The target was a bacterial transcription elongation factor GreA/GreB C-terminal domain-containing protein.

Target sequence: MQTVAAVVPARARAQAKDRVELGCRVVVREARSRRAHTLTLVSPGEADPERDHISTESPLGQALLGRRLGESITIRAPIGELQYHIIEIT

Starting nanobody, numbered sequentially along its chain: QVQLQESGGGLVQAGGSLRLSCAASGSISSIDAMGWYRQAPGKEREFVAAISSGGTTNYADSVKGRFTISRDNAKNTVYLQMNSLKPEDTAVYYCAVFSLGEEDTDYWGQGTQVTVSS

Predicted starting complex, target first:
Amino acid sequence: MQTVAAVVPARARAQAKDRVELGCRVVVREARSRRAHTLTLVSPGEADPERDHISTESPLGQALLGRRLGESITIRAPIGELQYHIIEIT
Amino acid sequence: QVQLQESGGGLVQAGGSLRLSCAASGSISSIDAMGWYRQAPGKEREFVAAISSGGTTNYADSVKGRFTISRDNAKNTVYLQMNSLKPEDTAVYYCAVFSLGEEDTDYWGQGTQVTVSS
Repeated sequence: MQTVAAVVPARARAQAKDRVELGCRVVVREARSRRAHTLTLVSPGEADPERDHISTESPLGQALLGRRLGESITIRAPIGELQYHIIEIT
Repeated sequence: QVQLQESGGGLVQAGGSLRLSCAASGSISSIDAMGWYRQAPGKEREFVAAISSGGTTNYADSVKGRFTISRDNAKNTVYLQMNSLKPEDTAVYYCAVFSLGEEDTDYWGQGTQVTVSS
């Protein structure tokens, strides 16, 4: 094993992940509008709406944590139910 | 922070129409939704209509078919077209922005009065 963690190619770490977790970049598609949104899951203190860095404790963050690529999630918000499809996890 | 500027309220006769507008300024995420609530004297604030940034809409049953919500994403402005108004629609109408990406952080306007006379 000549390769240590420091020499692991960045593309291997950026490849599709199996599950959404803290630090992931996630692309979701809103089911009815079909509009895609790119989000990054961060700690609550690191949330930044202008960069779409969303808190793991937000409604959308909670729904995404632990989900797999291709799954659908449903958010029950004051505006009603919103359904998103997870189309990328990196 | 988000600031909301409401306009378009007023006095109108039953059967008439009004269009409310609400412009949002400040930091708004690409997934945030905007909407309208109303509060009549002696009643609790109730949901009227909302629209997601992607254009998904939801309406209270009492306004379906009469009210239409729309959004101009370039201006971060939400509109409520209110047709076939009834005296029961009399209320203060509040604009709101709902964050799906932040914990329990919602922004509310100061409200605009809508009065529908018989």

All structures and binding effects described here were predicted from computer models of the interface, and none was measured.

## Variant 1: S29F+T56S

S29F+T56S made predicted binding much stronger. In CDR1, Ser29 had touched the target's Pro49 and hydrogen-bonded to its Asp52. Phe29 gave up that bond but spread across Ala47, Asp48, Pro49 and Ile54. In CDR2, Ser56 stayed against the target's Arg32 but lost threonine's contacts with Glu30 and Leu82. Covering nonpolar proline and isoleucine with an aromatic ring plausibly helped, although the two mutations were not tested separately. This variant became the working design.

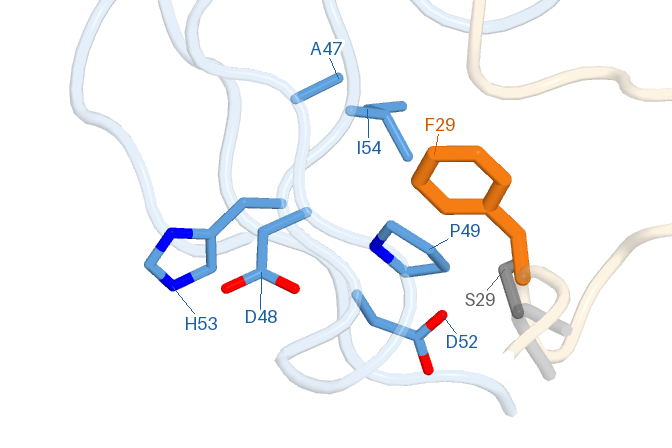
S29F is shown with the old side chain in gray, the new one in orange and target residues, including Asp48, Pro49 and Ile54, in blue. These views use one predicted model apiece and draw its polar contacts as dashes; the discussion ignores those that don't recur across predictions.

## Variant 2: S56R+G101Y

With S56R+G101Y, predicted binding was far weaker. No reliable bound arrangement emerged, so any explanation is tentative. Ser56 had lain against the target's Arg32, which could repel another arginine. In CDR3, Gly101 had formed a main-chain hydrogen bond with the target's Ser55, a close approach that might not accommodate tyrosine. Neither mutation was kept.

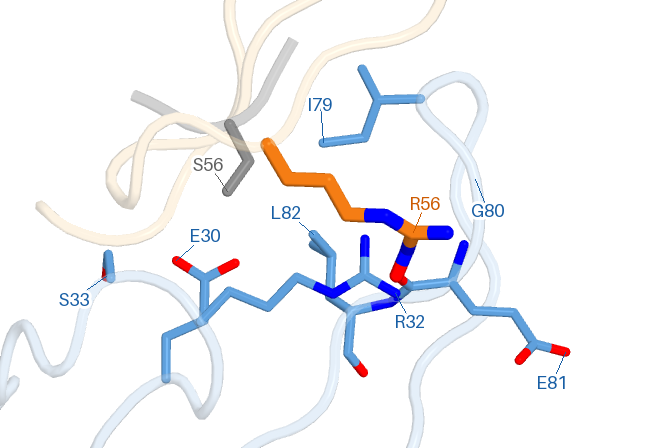
S56R is shown with target residues including Glu30, Arg32 and Leu82.

## Variant 3: A33P+E102N

A33P+E102N improved predicted binding. Ala33 in CDR1 had no consistent partner in the working design, whereas Pro33 rested against the target's Ile79, a suitable nonpolar neighbor for its ring. In CDR3, Glu102 had contacted the target's Ala47, but Asn102 only grazed that region. Removing a negative charge near an acidic surface may also have helped. Despite a few lost contacts elsewhere, both mutations joined the working design.

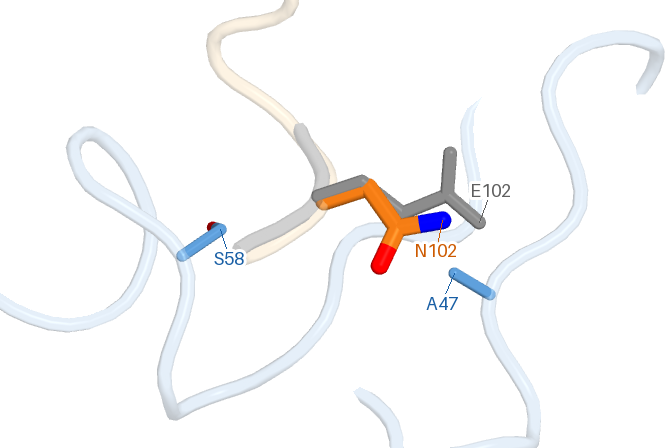
E102N is shown with the target's Ala47 and Ser58.

## Variant 4: F29L+G101S

Predicted binding fell sharply with F29L+G101S. Leu29 still reached the target's Pro49 and Ile54, exchanging Asp48 for Asp52. Ser101 lacked glycine's main-chain bond to the target's Ser55, and neighboring Leu100 lost its bond to Ser58. Even a small side chain at 101 may have disturbed the fit of CDR3, though the missing aromatic ring could also have mattered. The pair was discarded.

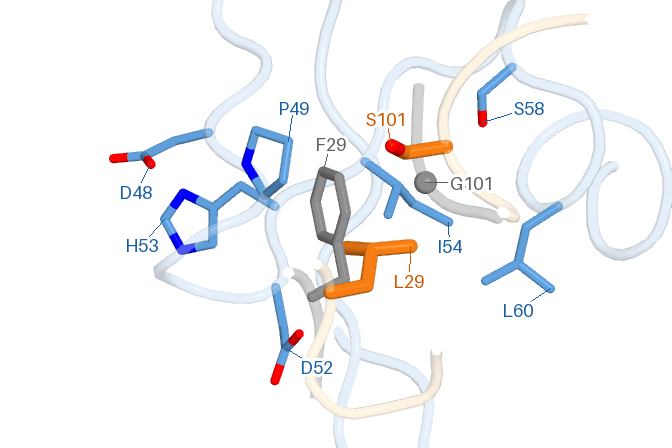
F29L and G101S are shown with target residues including Pro49, Ile54 and Ser58.

## Variant 5: S30D+S53R

S30D+S53R greatly reduced predicted binding. In CDR1, Asp30 formed a salt bridge with the target's Arg35 and kept a hydrogen bond to His37, but lost serine's side-chain bond to Asp52. In CDR2, Arg53 traded serine's hydrogen bond to the target's His37 for looser contact and came close to the similarly charged Arg35. Those drawbacks apparently outweighed the salt bridge, and the working design was retained.

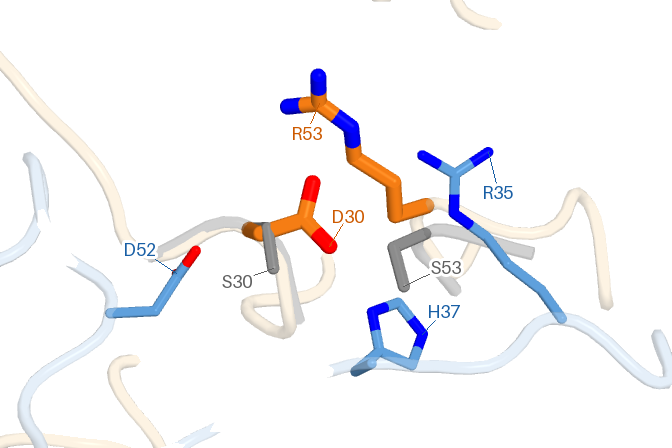
S30D and S53R are shown with the target's Arg35, His37 and Asp52.

## Variant 6: S30R+S53R

The S30R+S53R variant had much weaker predicted binding. Arg30 paired with the target's Asp52 in a salt bridge, but serine's main-chain bond to Asp52 and its bond to His37 were gone. Arg53 leaned on the target's His37 without hydrogen-bonding to it. Short, well-placed hydroxyl groups seemed to suit this region better than long charged side chains, and both serines stayed.

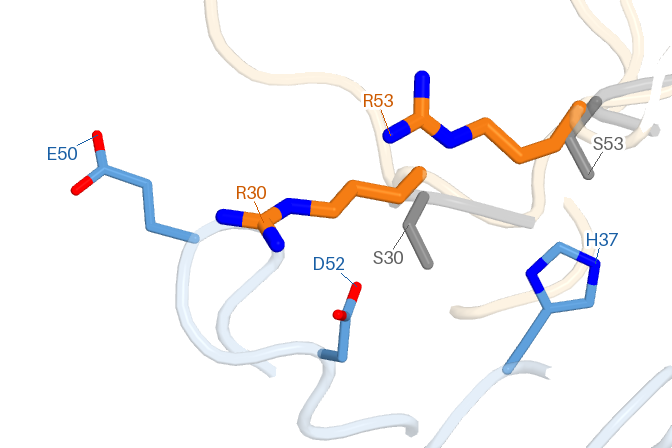
S30R and S53R are shown with the target's His37, Glu50 and Asp52.

## Variant 7: F29V+G101L

F29V+G101L caused a large drop in predicted binding. Of phenylalanine's target partners, Val29 reached only Pro49. Leu101 contacted Pro49 and Ile54 but forfeited glycine's main-chain bond to Ser55. The binder's Ile31 and Pro33 also lost contact with the target's Leu60 and Ile79, respectively. Supplying nonpolar surface from CDR3 apparently could not compensate, so the variant was set aside.

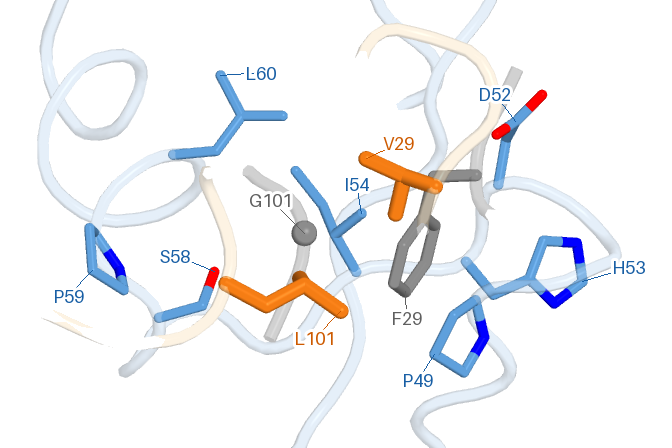
F29V and G101L are shown with target residues including Pro49, Ile54 and Leu60.

## Variant 8: L100Y+N102V

For L100Y+N102V, predicted binding was greatly reduced. In CDR3, Tyr100 preserved leucine's main-chain bonds to the target's Ser58 and Leu60, but its ring lay against Pro59, Ile75 and Ala77 instead of Leu60. Val102 remained as peripheral as asparagine. The binder's Phe98 lost contact with the target's Pro78, suggesting that the larger ring unsettled the local fit. Neither change was adopted.

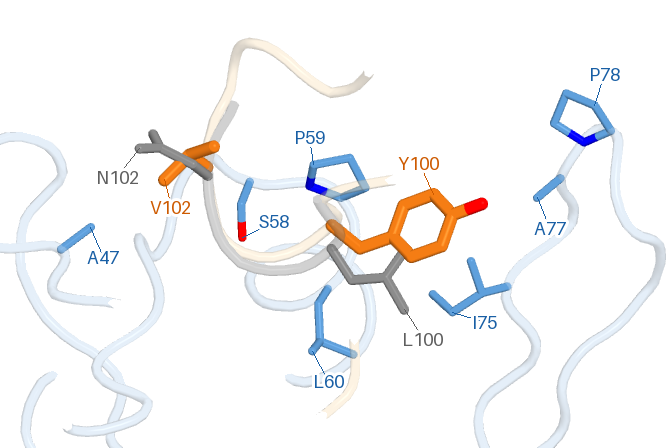
L100Y and N102V are shown with target residues including Ser58, Leu60 and Ile75.

## Variant 9: I28A+S99W

I28A+S99W left predicted binding far weaker. Before and after mutation, position 28 in CDR1 only brushed the target's Pro49, and position 99 in CDR3 only brushed Pro59. The binder's Ser30 lost its bond to the target's His37, but the contacts did not explain so large a decline. These residues may instead support the shapes of their loops. Both were left as they had been.

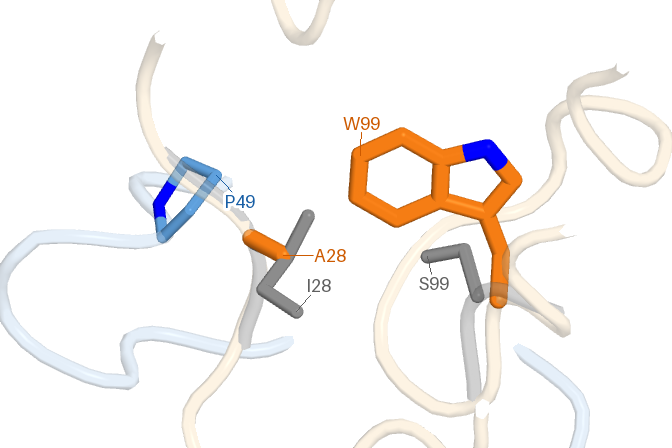
I28A and S99W are shown with the target's Pro49.

## Variant 10: S53Q+L100H

Combining S53Q+L100H weakened predicted binding substantially. Gln53 touched the target's His37 but lacked serine's hydrogen bond. His100 kept the main-chain bonds while moving its side-chain contact from the target's Leu60 to Ile75. Meanwhile, the binder's Pro33, Phe47 and Phe98 all lost contact with the target's Ile79. The breakup of that nonpolar cluster probably contributed, and the mutations were dropped.

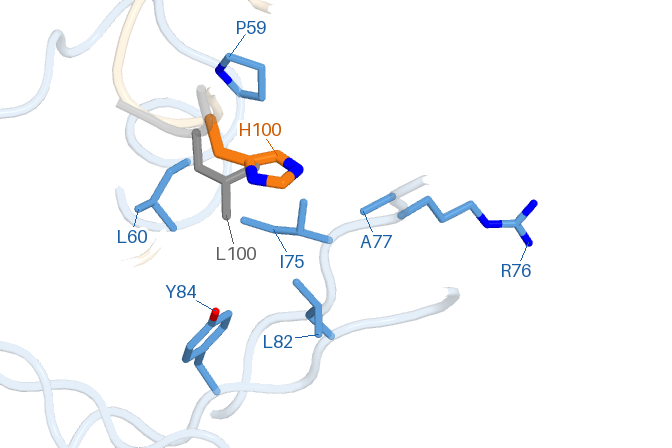
L100H is shown with target residues including Pro59, Leu60 and Ile75.

## Variant 11: F29S+S30R

Predicted binding was much weaker with F29S+S30R. Ser29 retained contact with the target's Pro49 but not Asp48 or Ile54. Arg30 again replaced serine's hydrogen bonds to the target's His37 and Asp52 with a salt bridge to Asp52. No other contacts changed, which pointed to the loss of local CDR1 interactions as the likely cause. The working design stood.

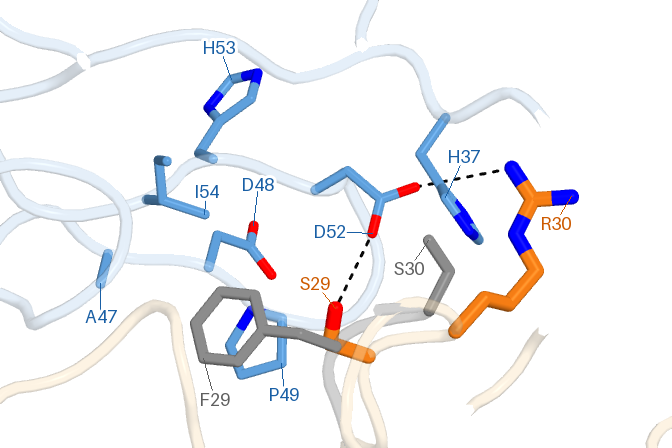
F29S and S30R are shown with target residues including His37, Pro49, Asp52 and Ile54.

## Variant 12: S52H+G54L

S52H+G54L reduced predicted binding. In CDR2, the side chain of Ser52 and the main chain of Gly54 had each hydrogen-bonded to the target's Glu30. His52 instead reached Leu82 and bonded to Tyr84, while Leu54 engaged Arg35. The binder's Ser53 also lost its bond to the target's His37. The bulkier loop found new partners, but they seemed a poor exchange, and it was not carried forward.

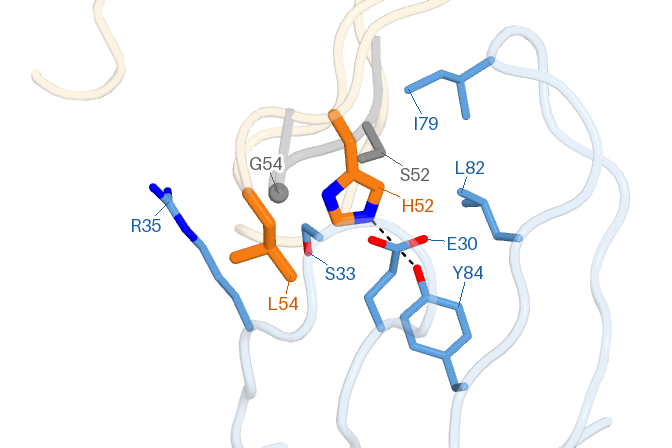
S52H and G54L are shown with target residues including Glu30, Arg35, Leu82 and Tyr84.

## Variant 13: S56D+E103V

With S56D+E103V, predicted binding was essentially unchanged. Ser56, which in the working design hydrogen-bonded to the target's Glu30, became an aspartate that faced Glu30 with a like charge but bonded to the main chain of Ser33. In CDR3, Val103 removed glutamate's repulsion with the target's Glu57, along with its bond to Ser55 and contact with Pro44. Gains and losses may have canceled, and the working design stayed the same.

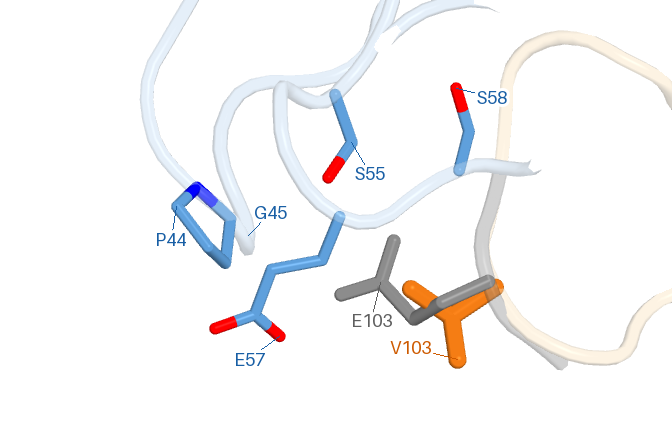
E103V is shown with target residues including Pro44, Ser55 and Glu57.

## Variant 14: G101Q+E103N

G101Q+E103N gave weaker predicted binding. Gln101 touched the target's Ile54 and hydrogen-bonded to Ser58, while Asn103 shed the negative charge and contacted Pro59. However, both positions lost their bonds to the target's Ser55, and the binder's Leu100 lost its bond to Ser58. Disrupting these CDR3 attachments probably cost more than charge removal returned. The pair was not kept.

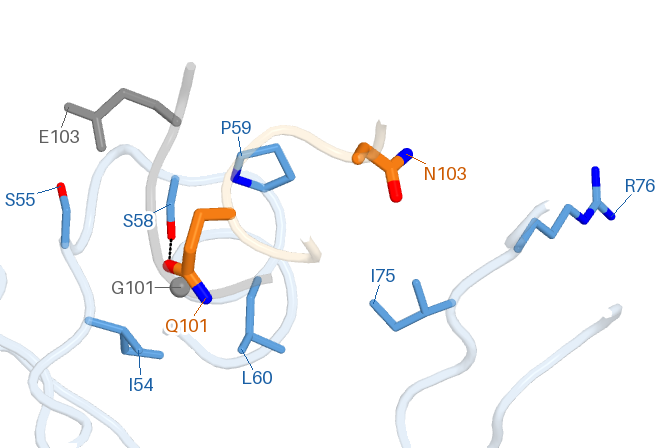
G101Q and E103N are shown with target residues including Ile54, Ser55, Ser58 and Pro59.

## Variant 15: S27L+S53N

Predicted binding declined with S27L+S53N. In CDR1, Leu27 lay against the target's Pro49 and Glu50 but could not reproduce serine's hydrogen bond to Glu50. Asn53 bonded to the target's Arg35 instead of His37, and the binder's Gly54 lost its bond to Glu30. The original polar pairings appeared preferable, and both serines remained.

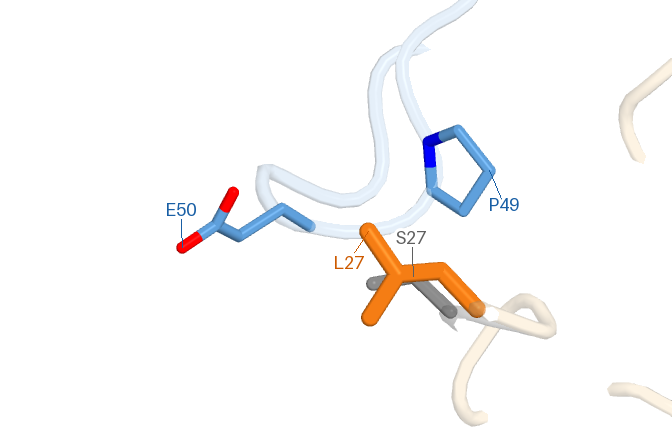
S27L is shown with the target's Pro49 and Glu50.

## Variant 16: T57S+E103K

T57S+E103K strengthened predicted binding. In CDR2, Thr57 had scarcely reached the target's Arg32, whereas Ser57 hydrogen-bonded to it through the main chain, and neighboring Asn58 gained a bond to it too. Lys103 lost glutamate's bond to the target's Ser55 but put a positive charge beside Glu57, although no salt bridge was seen. Either the added bonds or the charge reversal could explain the gain. Both mutations entered the working design.

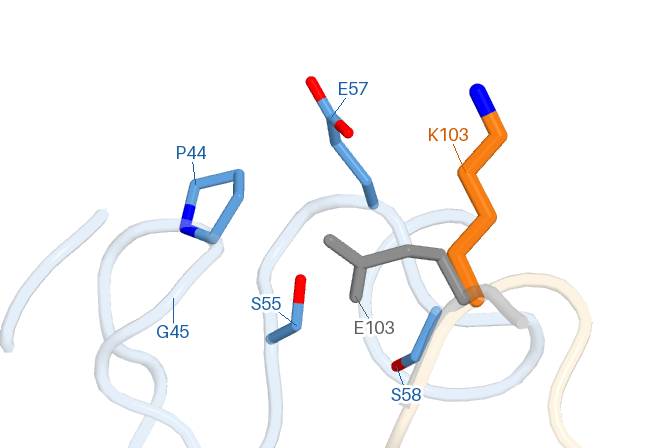
E103K is shown with target residues including Pro44, Ser55 and Glu57.

## Variant 17: F29S+S53R

Introducing F29S+S53R sharply reduced predicted binding. Ser29 touched the target's Pro49 and hydrogen-bonded to Asp52, as in the starting nanobody, but gave up Asp48 and Ile54. Arg53 lost serine's bond to the target's His37 and merely skimmed Arg35. The restored bond at 29 seemed insufficient to cover these losses, and the variant was rejected.

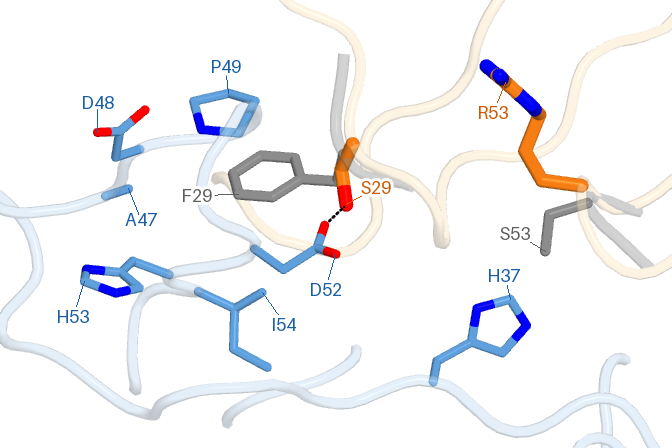
F29S and S53R are shown with target residues including His37, Pro49, Asp52 and Ile54.

## The final design

The best design was variant 16, carrying S29F+A33P+T56S+T57S+E102N+E103K. Its interface was modeled with confidence, and its predicted binding was much stronger than that of the starting nanobody.

Final sequence: QVQLQESGGGLVQAGGSLRLSCAASGSIFSIDPMGWYRQAPGKEREFVAAISSGGSSNYADSVKGRFTISRDNAKNTVYLQMNSLKPEDTAVYYCAVFSLGNKDTDYWGQGTQVTVSS

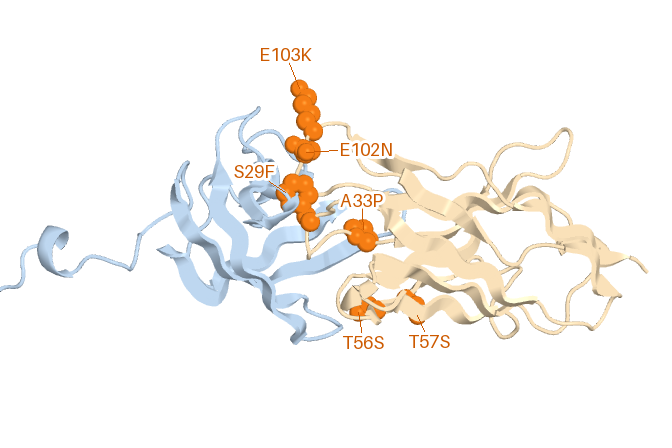
The whole final complex is shown with the target in pale blue, the binder in pale orange and the side chains that differ from the start as orange spheres.

## What the predictions favored

Because mutations came in pairs, preferences at individual positions remained inferences. The predictions favored nonpolar side chains at three sites: Phe29 over the target's Pro49 and Ile54; Ile31 and Leu100 against its Leu60; and Pro33, Ala50, Phe98 and framework Phe47 around its Ile79.

Elsewhere they favored small polar residues. The binder's Ser27 bonded to the target's Glu50, Ser30 to His37 and Asp52, Ser53 to His37, and Ser52 and Ser56 to Glu30, while Ser57 and Asn58 engaged Arg32. In CDR3, the preferred arrangement kept the main chains of Leu100 and Gly101 bonded to the target's Ser55, Ser58 and Leu60, followed by neutral Asn102 and a positive Lys103 beside the target's Glu57.

The changes to avoid, on these predictions, were shrinking Phe29, adding a side chain at Gly101, putting a ring at Leu100 and crowding CDR2 with larger residues. Trading the hydrogen bonds of Ser30 for a salt bridge was also disfavored: a compact, well-placed side chain seemed to matter more there than a matching charge.